Client: What surface does the binder cover? The target is a four-helix bundle protein from a Chloroflexota bacterium, possibly just one domain of it: MAEKRMVPGKKDVPYDLRERTFLYSVWAIKWVRTLPRDLATQIAARQFLESATSVGSNVEEADGADTQKDRVYKWTLSRKEAREARYWTRVICASGSDSTEGRALEQESTELVNILSALIRKGRSSLNAV

The starting binder is a nanobody, numbered sequentially along its chain: QVQLQESGGGLVQAGGSLRLSCAKSGRTLSPFAVGWFRQAPGKEREFVAAIIWISGITNYADSVKGRFTILRDKGMNTAYLQMNSLEPEDTAVYYCAANIFDDDAAGYKYFWGQGTQVTVSS

Predicted complex (target, then binder):
């Protein structure tokens, strides 16, 4: 098999955005568990986690969408959540919880925004072609 | 254009060590994962190790656990395979592969290097 999957725990599943956003959600949960328990940090962490996990849930909804128009709409919601999660990651890092892991999560949210932007552009083009 | 270039292969005696490198050039988006595969003569290409590029989470084939370590340097766009306690059964061509999102296709593609020969003598 020339194209081998590289993601741990997945036997013959082709890598796709659904797996990437699933792993991002898991990572977000694990990171939040490492953060300080003071009120300010916990409020920011809640905002981050809600947005970060919504990225993947909206990607799952797009996968199940009945029309291309609904699919593109769900991708736009996912991108909005990725941008918000990125913002909260930056807030947490800048407010006393800076870490290599937090900076890596910020990088991942940026990658997800770019990927979703490409999907939205292509999806909009296919809607306009009909 | 994404290109992957392996280096570091060669001849080594059993029990020895080698470090392979896989340098990525081209597009700026990070891969999701980078991995190493190997193919011995007359055998199918098999998975060796992989790393999730941004998180650093690793996975290994059972046959190499404890002996091989996959590493990456995000700044250098390079993955490494540290191979210790090499055995003659590790003799193969080692290929680097990356799973990278292609903006133009709006989808993921796998990219492969040319391979580097590792030979472990008894």
């Amino acid at each position: 098999m020339a194209e081998k999957r590289m993601v741990p725990g997945k036997k013959d599943v082709p890598y796709d955005l659904r797996e990437r956003t699933f792993l991002y959600s898991v990572w977000a949960i694990k990171w939040v568990r490492t953060l300080p328990r003071d009120l300010a940090t916990q409020i920011a962490a809640r905002q981050f986690l809600e947005s970060a996990t919504s990225v993947g849930s909206n990607v799952e909804e797009a996968d199940g969408a009945d029309t291309q128009k609904d699919r593109v709409y769900k991708w736009t919601l996912s991108r909005k959540e990725a941008r918000e999660a990125r913002y909260w990651t930056r807030v947490i890092c800048a407010s006393g919880s800076d870490s290599t892991e937090g900076r890596a999560l910020e990088q991942e949210s940026t990658e997800l925004v770019n990927i979703l932007s490409a999907l939205i552009r292509k999806g909009r083009s296919s809607l306009n072609a009909v | 254009q994404v290109q992957l270039q392996e280096s570091g292969g060669g001849l080594v005696q059993a029990g020895g060590s080698l470090r392979l490198s896989c340098a990525k050039s081209g597009r700026t988006l990070s891969p999701f994962a980078v991995g190493w595969f190997r193919q011995a003569p007359g055998k199918e290409r098999e998975f060796v190790a992989a790393i999730i590029w941004i998180s650093g989470i690793t996975n290994y084939a059972d046959s190499v656990k404890g002996r091989f370590t996959i590493l990456r340097d995000k700044g250098m766009n390079t993955a490494y395979l540290q191979m210790n306690s090499l055995e003659p059964e590790d003799t193969a061509v080692y290929y680097c592969a990356a799973n990278i999102f292609d903006d133009d296709a709006a989808g993921y593609k796998y990219f492969w290097g040319q391979g580097t020969q590792v030979t472990v003598s008894s």

Consultant: It covers the target's N-terminal stretch around Met6, a helical face running from Tyr15 to Trp27, and another from Glu108 to Lys122. Every structure and binding effect we discuss is a prediction from computation, not a measurement. Each round is compared with the template, meaning the best design so far.

Client: What do Asn99Ile and Tyr108Glu, both in the binder's CDR3, do?

Consultant: They are predicted to destabilize the complex severely. In the template, Asn99 rests on target Tyr15, while Tyr108 lies against Tyr15, Asp16 and Leu17 and hydrogen-bonds to Arg20. The variant has no reliable placement. Glutamate near Asp16 may be repelled, but either substitution could be responsible.

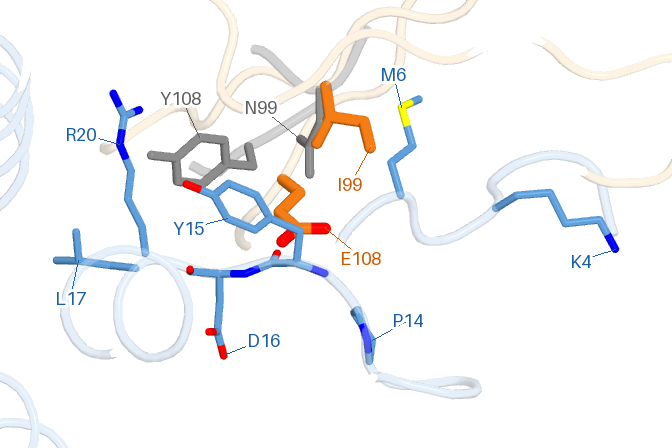
Tyr108Glu and Asn99Ile overlaid on the template's pose near target Tyr15, Asp16 and Arg20, with old side chains gray, new ones orange and target residues blue. The close-ups each come from a single predicted structure, whose polar contacts are dashed; the text goes by what most predictions agree on, which may be fewer bonds.

Client: What about Leu29Val and Phe32Leu in CDR1?

Consultant: Predicted binding is sharply reduced. Leu29 only grazes target Glu111 and Asn114, but Phe32 nestles among Val7, Tyr15, Arg20 and Leu23. Smaller side chains may leave that space underfilled, though the variant's position is too uncertain to tell.

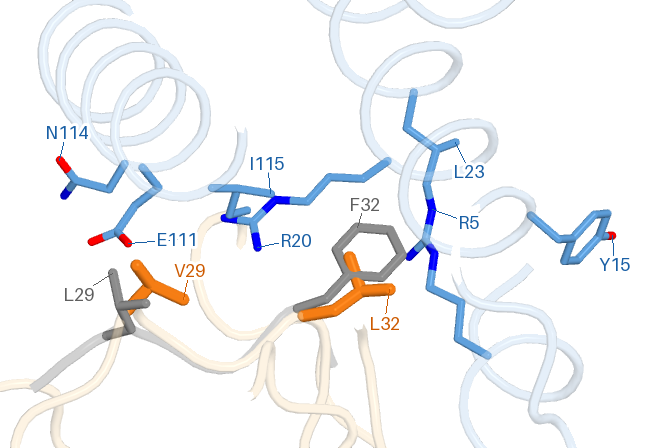
Phe32Leu and Leu29Val with target Tyr15, Arg20, Leu23 and Glu111.

Client: And Phe32Leu paired with Asn99Ser in CDR3?

Consultant: The modelled interface deteriorates. Leu32 keeps target Tyr15 and Arg20 and reaches Pro14, but loses Val7 and Leu23. Ser99 stays against Tyr15 and adds a hydrogen bond to Pro14's backbone. The binder moves, breaking its Lys74 hydrogen bond to target Gln107. Both rounds with Leu32 suggest the ring matters, although neither isolates it.

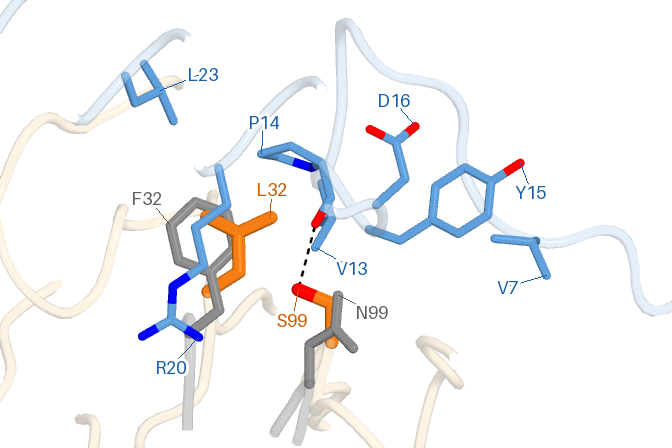
Phe32Leu and Asn99Ser with target Val7, Pro14, Tyr15, Arg20 and Leu23.

Client: How do Ser55Pro in CDR2 and Ala106Val in CDR3 fare?

Consultant: The pair is computed to be highly unfavorable. Ser55 sits against target Trp27 and Ala106 against Lys122, and no dependable arrangement emerges once they change. Proline restricts the backbone and valine adds a branch, so either might disturb a close fit.

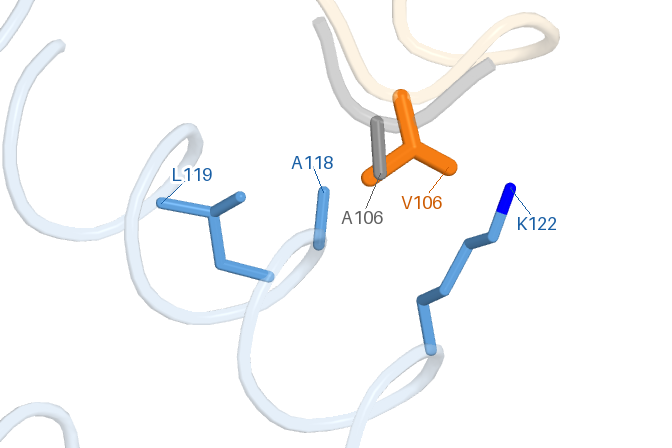
Ala106Val with target Ala118, Leu119 and Lys122.

Client: Suppose the same loops take Ser55Ile and Tyr108Arg?

Consultant: Predicted binding falls steeply, and the new contacts cannot be trusted. Isoleucine may crowd the spot where Ser55 meets target Trp27. Arginine could in principle pair with target Asp16, but it would also bring positive charge toward Arg20, Tyr108's hydrogen-bond partner.

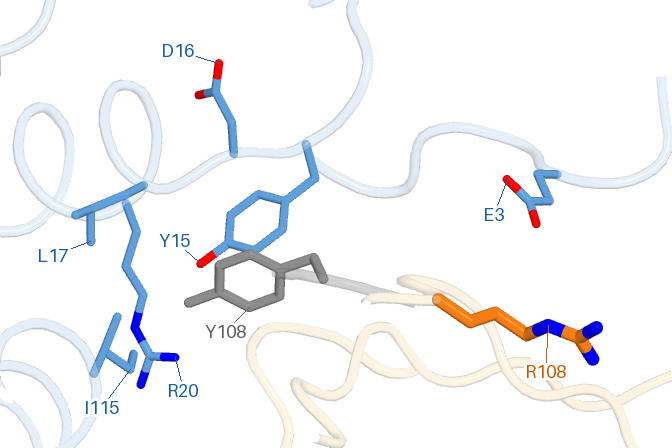
Tyr108Arg overlaid on the template's pose near target Asp16, Leu17 and Arg20.

Client: What happens with Asn99Leu and Ala105Gln in CDR3?

Consultant: They are predicted to destabilize the complex. Leu99 touches target Tyr15 just as asparagine does. Ala105's backbone hydrogen bond to Lys122 disappears, and Gln105 finds no lasting partner. That loss may contribute, and a new contact between binder Phe47 and target Met6 does not appear to compensate.

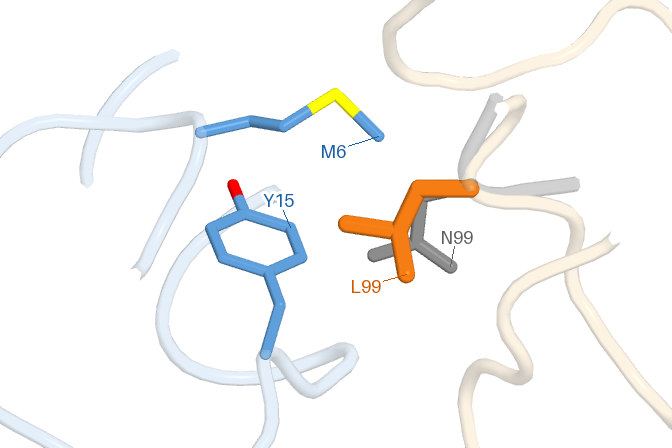
Asn99Leu with target Met6 and Tyr15.

Client: And Asn99Arg with Lys109Arg, also in CDR3?

Consultant: The modelled interface improves, and this becomes the template. Position 99 trades its Tyr15 contact for a salt bridge to target Asp16, while neither lysine nor arginine at 109 engages the target consistently. Arg99's reach and charge are the likelier cause, though the two changes are not separated.

The binder also resettles. Its Leu29 now lies against target Glu111 and Ile115, and its Ser30 backbone hydrogen-bonds to Arg20. Meanwhile Phe32 leaves Leu23, and Ile54 leaves Ala104 and Gln107.

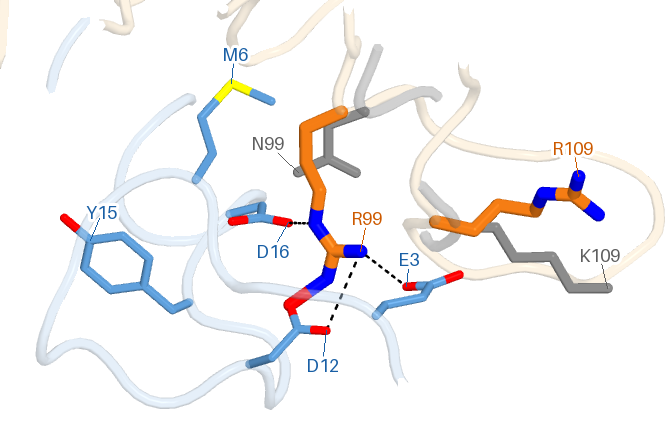
Asn99Arg and Lys109Arg with target Met6, Tyr15 and Asp16.

Client: What comes of Gly35Glu in CDR1 and Tyr110Arg in CDR3?

Consultant: Predicted binding is reduced. Arg110 exchanges tyrosine's contact with target Met6 for a salt bridge to Asp12, and position 35 goes from brushing Met6 to brushing Tyr15. As the binder shifts, its Ala50 loses Met6 and its Ile54 moves from Leu23 to Trp27. Glutamate may be hard to accommodate in glycine's place; a new salt bridge alone guarantees nothing.

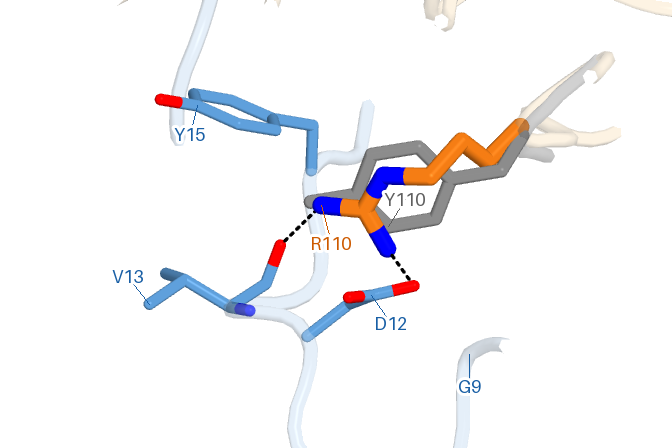
Tyr110Arg near target Asp12, Val13 and Tyr15, with the earlier binder overlaid on the new pose.

Client: How about Leu29Asp in CDR1 and Phe101Arg in CDR3?

Consultant: They are predicted to destabilize the complex greatly, leaving its geometry unresolved. Leu29 covers target Glu111 and Ile115, and Phe101 covers Ile115, Ala118 and Leu119. Charges probably suit this largely nonpolar patch poorly, and aspartate could also repel Glu111.

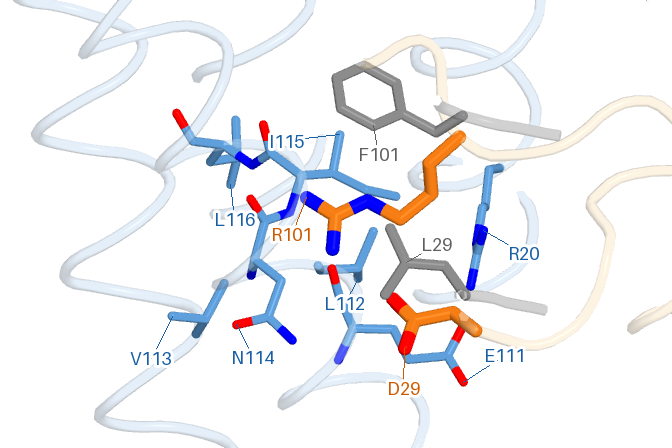
Phe101Arg and Leu29Asp overlaid on the template's pose near target Glu111, Asn114 and Ile115.

Client: What is the effect of Leu29Pro and Phe32Arg in CDR1?

Consultant: The modelled interface deteriorates badly, with no credible docking. Phe32 now lies along target Tyr15, Asp16, Glu19 and Arg20. Those acids might seem to invite arginine, but the flat ring may fit better. Proline could also bend the loop and forfeit Leu29's contacts with Glu111 and Ile115.

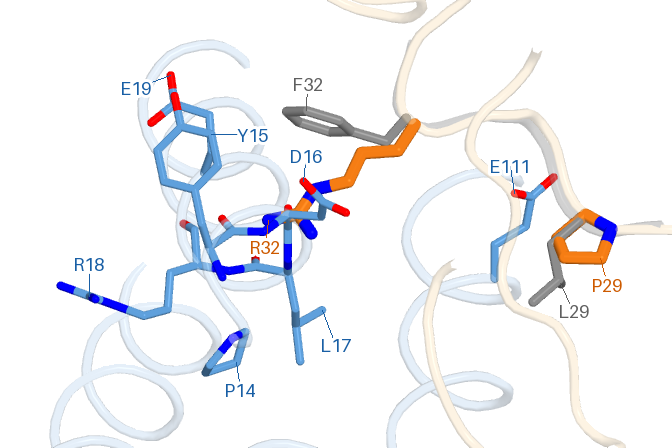
Phe32Arg and Leu29Pro overlaid on the template's pose near target Tyr15, Asp16, Glu19 and Glu111.

Client: And Ile54Phe in CDR2 with Ala98Leu in CDR3?

Consultant: That combination is computed to be very unfavorable. Ile54 meets target Leu23, while Ala98 only skims Met6. Both replacements add bulk, which might crowd the interface or the nanobody itself, but without a trustworthy placement the contacts cannot explain the result.

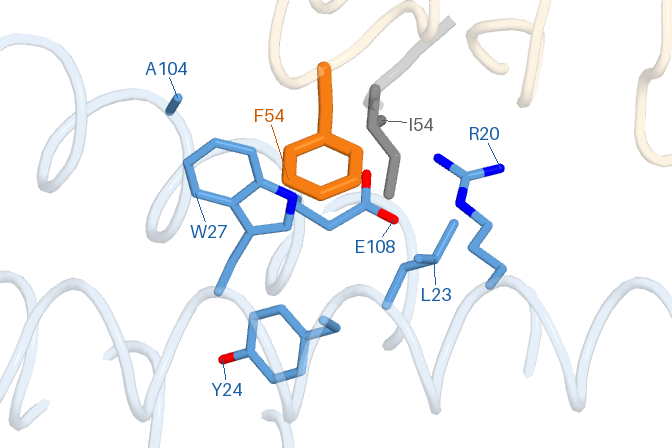
Ile54Phe with target Leu23, Tyr24, Trp27 and Glu108.

Client: What do Ser30Gly and Pro31Val do in CDR1?

Consultant: Predicted binding is greatly reduced. Ser30 hydrogen-bonds through its backbone to target Arg20 and Glu111, and through its side chain to Glu111; Gly30 merely brushes Glu111. Pro31 has no persistent contact, and Val31 only grazes Arg20 and Glu111. The binder slides, taking Phe32 off Asp16 and Glu19, and Ile54 from Leu23 to Trp27. Losing both hydroxyl and proline plausibly loosens the loop.

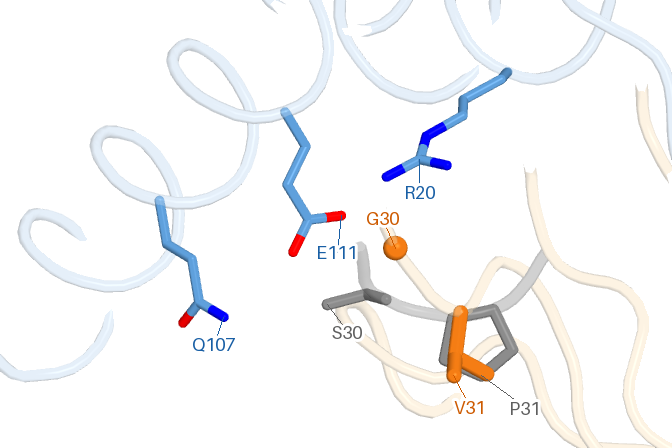
Ser30Gly and Pro31Val with target Arg20, Gln107 and Glu111.

Client: Where do Ile54Glu in CDR2 and Tyr108Trp in CDR3 lead?

Consultant: To a large predicted destabilization, with no well-defined complex. Glutamate would put a charge where Ile54 meets the nonpolar target Leu23. Tryptophan may be too bulky where Tyr108 lies against Asp16 and Leu17. Their separate effects are unknown.

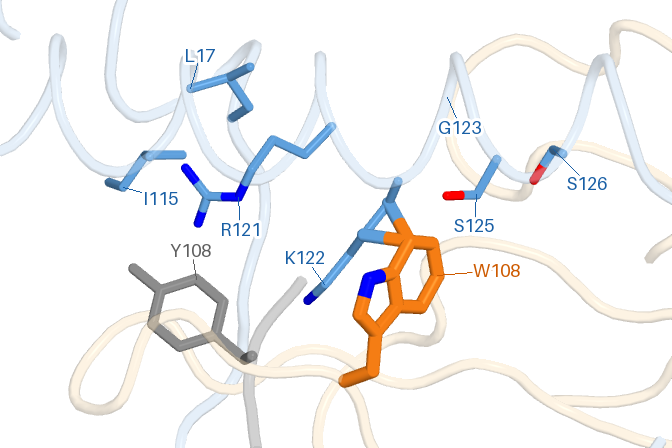
Tyr108Trp with target Leu17, Ile115, Arg121 and Lys122.

Client: What about Ser30Ala in CDR1 and Arg99Pro in CDR3?

Consultant: The modelled interface deteriorates. Ala30 loses serine's hydrogen bonds and only skims target Glu111, while Pro99 gives up the Asp16 salt bridge to rest on Tyr15. Binder Leu29 leaves Glu111 and Ile115, and Phe32 and Ile54 regain contacts from the starting design. This partial reversal suggests that Ser30, Arg99 or both hold the newer orientation.

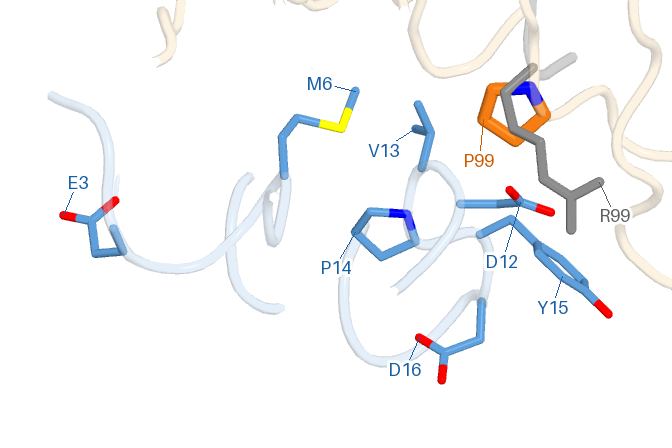
Arg99Pro with target Pro14, Tyr15 and Asp16.

Client: And Ala97Asn with Tyr108Gln in CDR3?

Consultant: The pair is computed to be strongly unfavorable, and the binder's location becomes uncertain. Ala97 hardly reaches target Met6, so asparagine there may instead disturb the base of the loop. Glutamine removes the ring lying against Asp16 and Leu17. The contacts do not show which matters more.

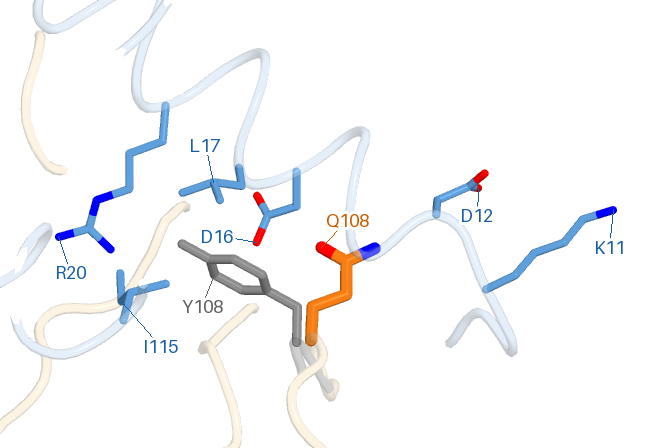
Tyr108Gln with target Asp16, Leu17 and Arg20.

Client: How do Asp103Leu and Asp104Glu in CDR3 turn out?

Consultant: They are predicted to stabilize the complex, and both enter the template. Asp103's salt bridge with target Arg121 gives way to Leu103 resting against Asn114. Position 104 stays without a regular partner, and binder Ile54 gains contact with Trp27. An exposed salt bridge can be worth little because water competes for both charges, so nonpolar cover may serve better here, though leucine's effect is not isolated.

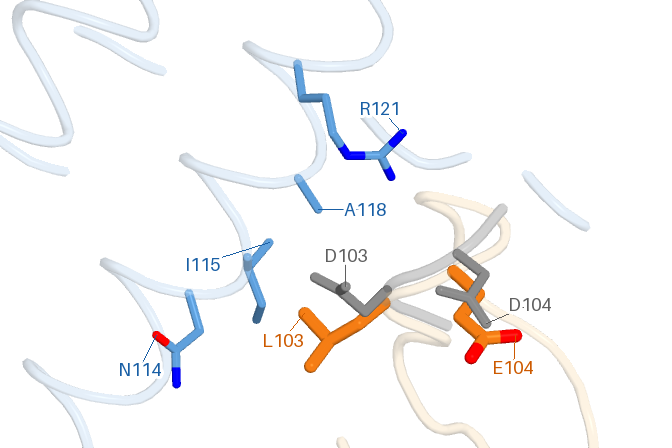
Asp103Leu and Asp104Glu with target Asn114, Ala118 and Arg121.

Client: What about Tyr108Asn and Tyr110Val in CDR3?

Consultant: Predicted binding is improved, and both are kept. Tyr108 lies against target Asp16 and Leu17 and hydrogen-bonds to Arg20; Asn108 instead touches Val13 and hydrogen-bonds to Asp16. Tyr110 touches Met6 and hydrogen-bonds to the backbone of Arg5 and Met6, whereas Val110 only brushes Pro8. Binder Arg99 picks up a hydrogen bond to Arg5's backbone. Smaller side chains may let the loop settle differently, but the credit cannot be divided.

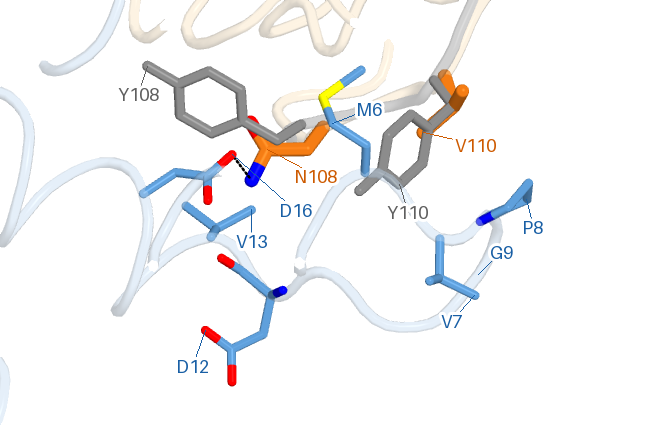
Tyr108Asn and Tyr110Val with target Met6, Pro8, Val13 and Asp16.

Client: Which design is best overall?

Consultant: This last template, which carries Asn99Arg, Asp103Leu, Asp104Glu, Tyr108Asn, Lys109Arg and Tyr110Val. Its interface is modelled with confidence, and predicted binding is greatly improved over the start: QVQLQESGGGLVQAGGSLRLSCAKSGRTLSPFAVGWFRQAPGKEREFVAAIIWISGITNYADSVKGRFTILRDKGMNTAYLQMNSLEPEDTAVYYCAARIFDLEAAGNRVFWGQGTQVTVSS

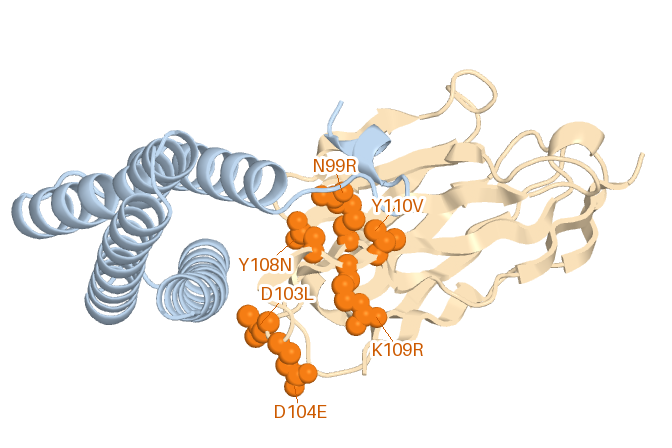
The whole final complex, with the target pale blue, the binder pale orange and side chains that differ from the start as orange spheres.

Client: So what does this target want from a binder?

Consultant: The predictions favor polar partners for target Asp16: a long, positive arginine at binder position 99 and a short, neutral asparagine at 108, alongside valine at 110. They also favor serine at 30, followed by proline, to hydrogen-bond with target Arg20 and Glu111.

Around these, they favor nonpolar cover. Binder Phe101 lies over target Val13, Ile115, Ala118 and Leu119, with Leu29 on Glu111 and Ile115, and Leu103 on Asn114. Phe32 lies along Asp16, Glu19 and Arg20, Ile54 on Leu23 and Glu108, and the framework's Phe37 on Met6. Small residues remain at 55 and 106.

They argue against charges at 29, 32, 54 and 101, extra bulk at 35, 55, 97, 98 and 106, removing the hydroxyl at 30, and glutamate, arginine, tryptophan or glutamine at 108. Since every substitution comes with a partner, these preferences are inferred from pairs.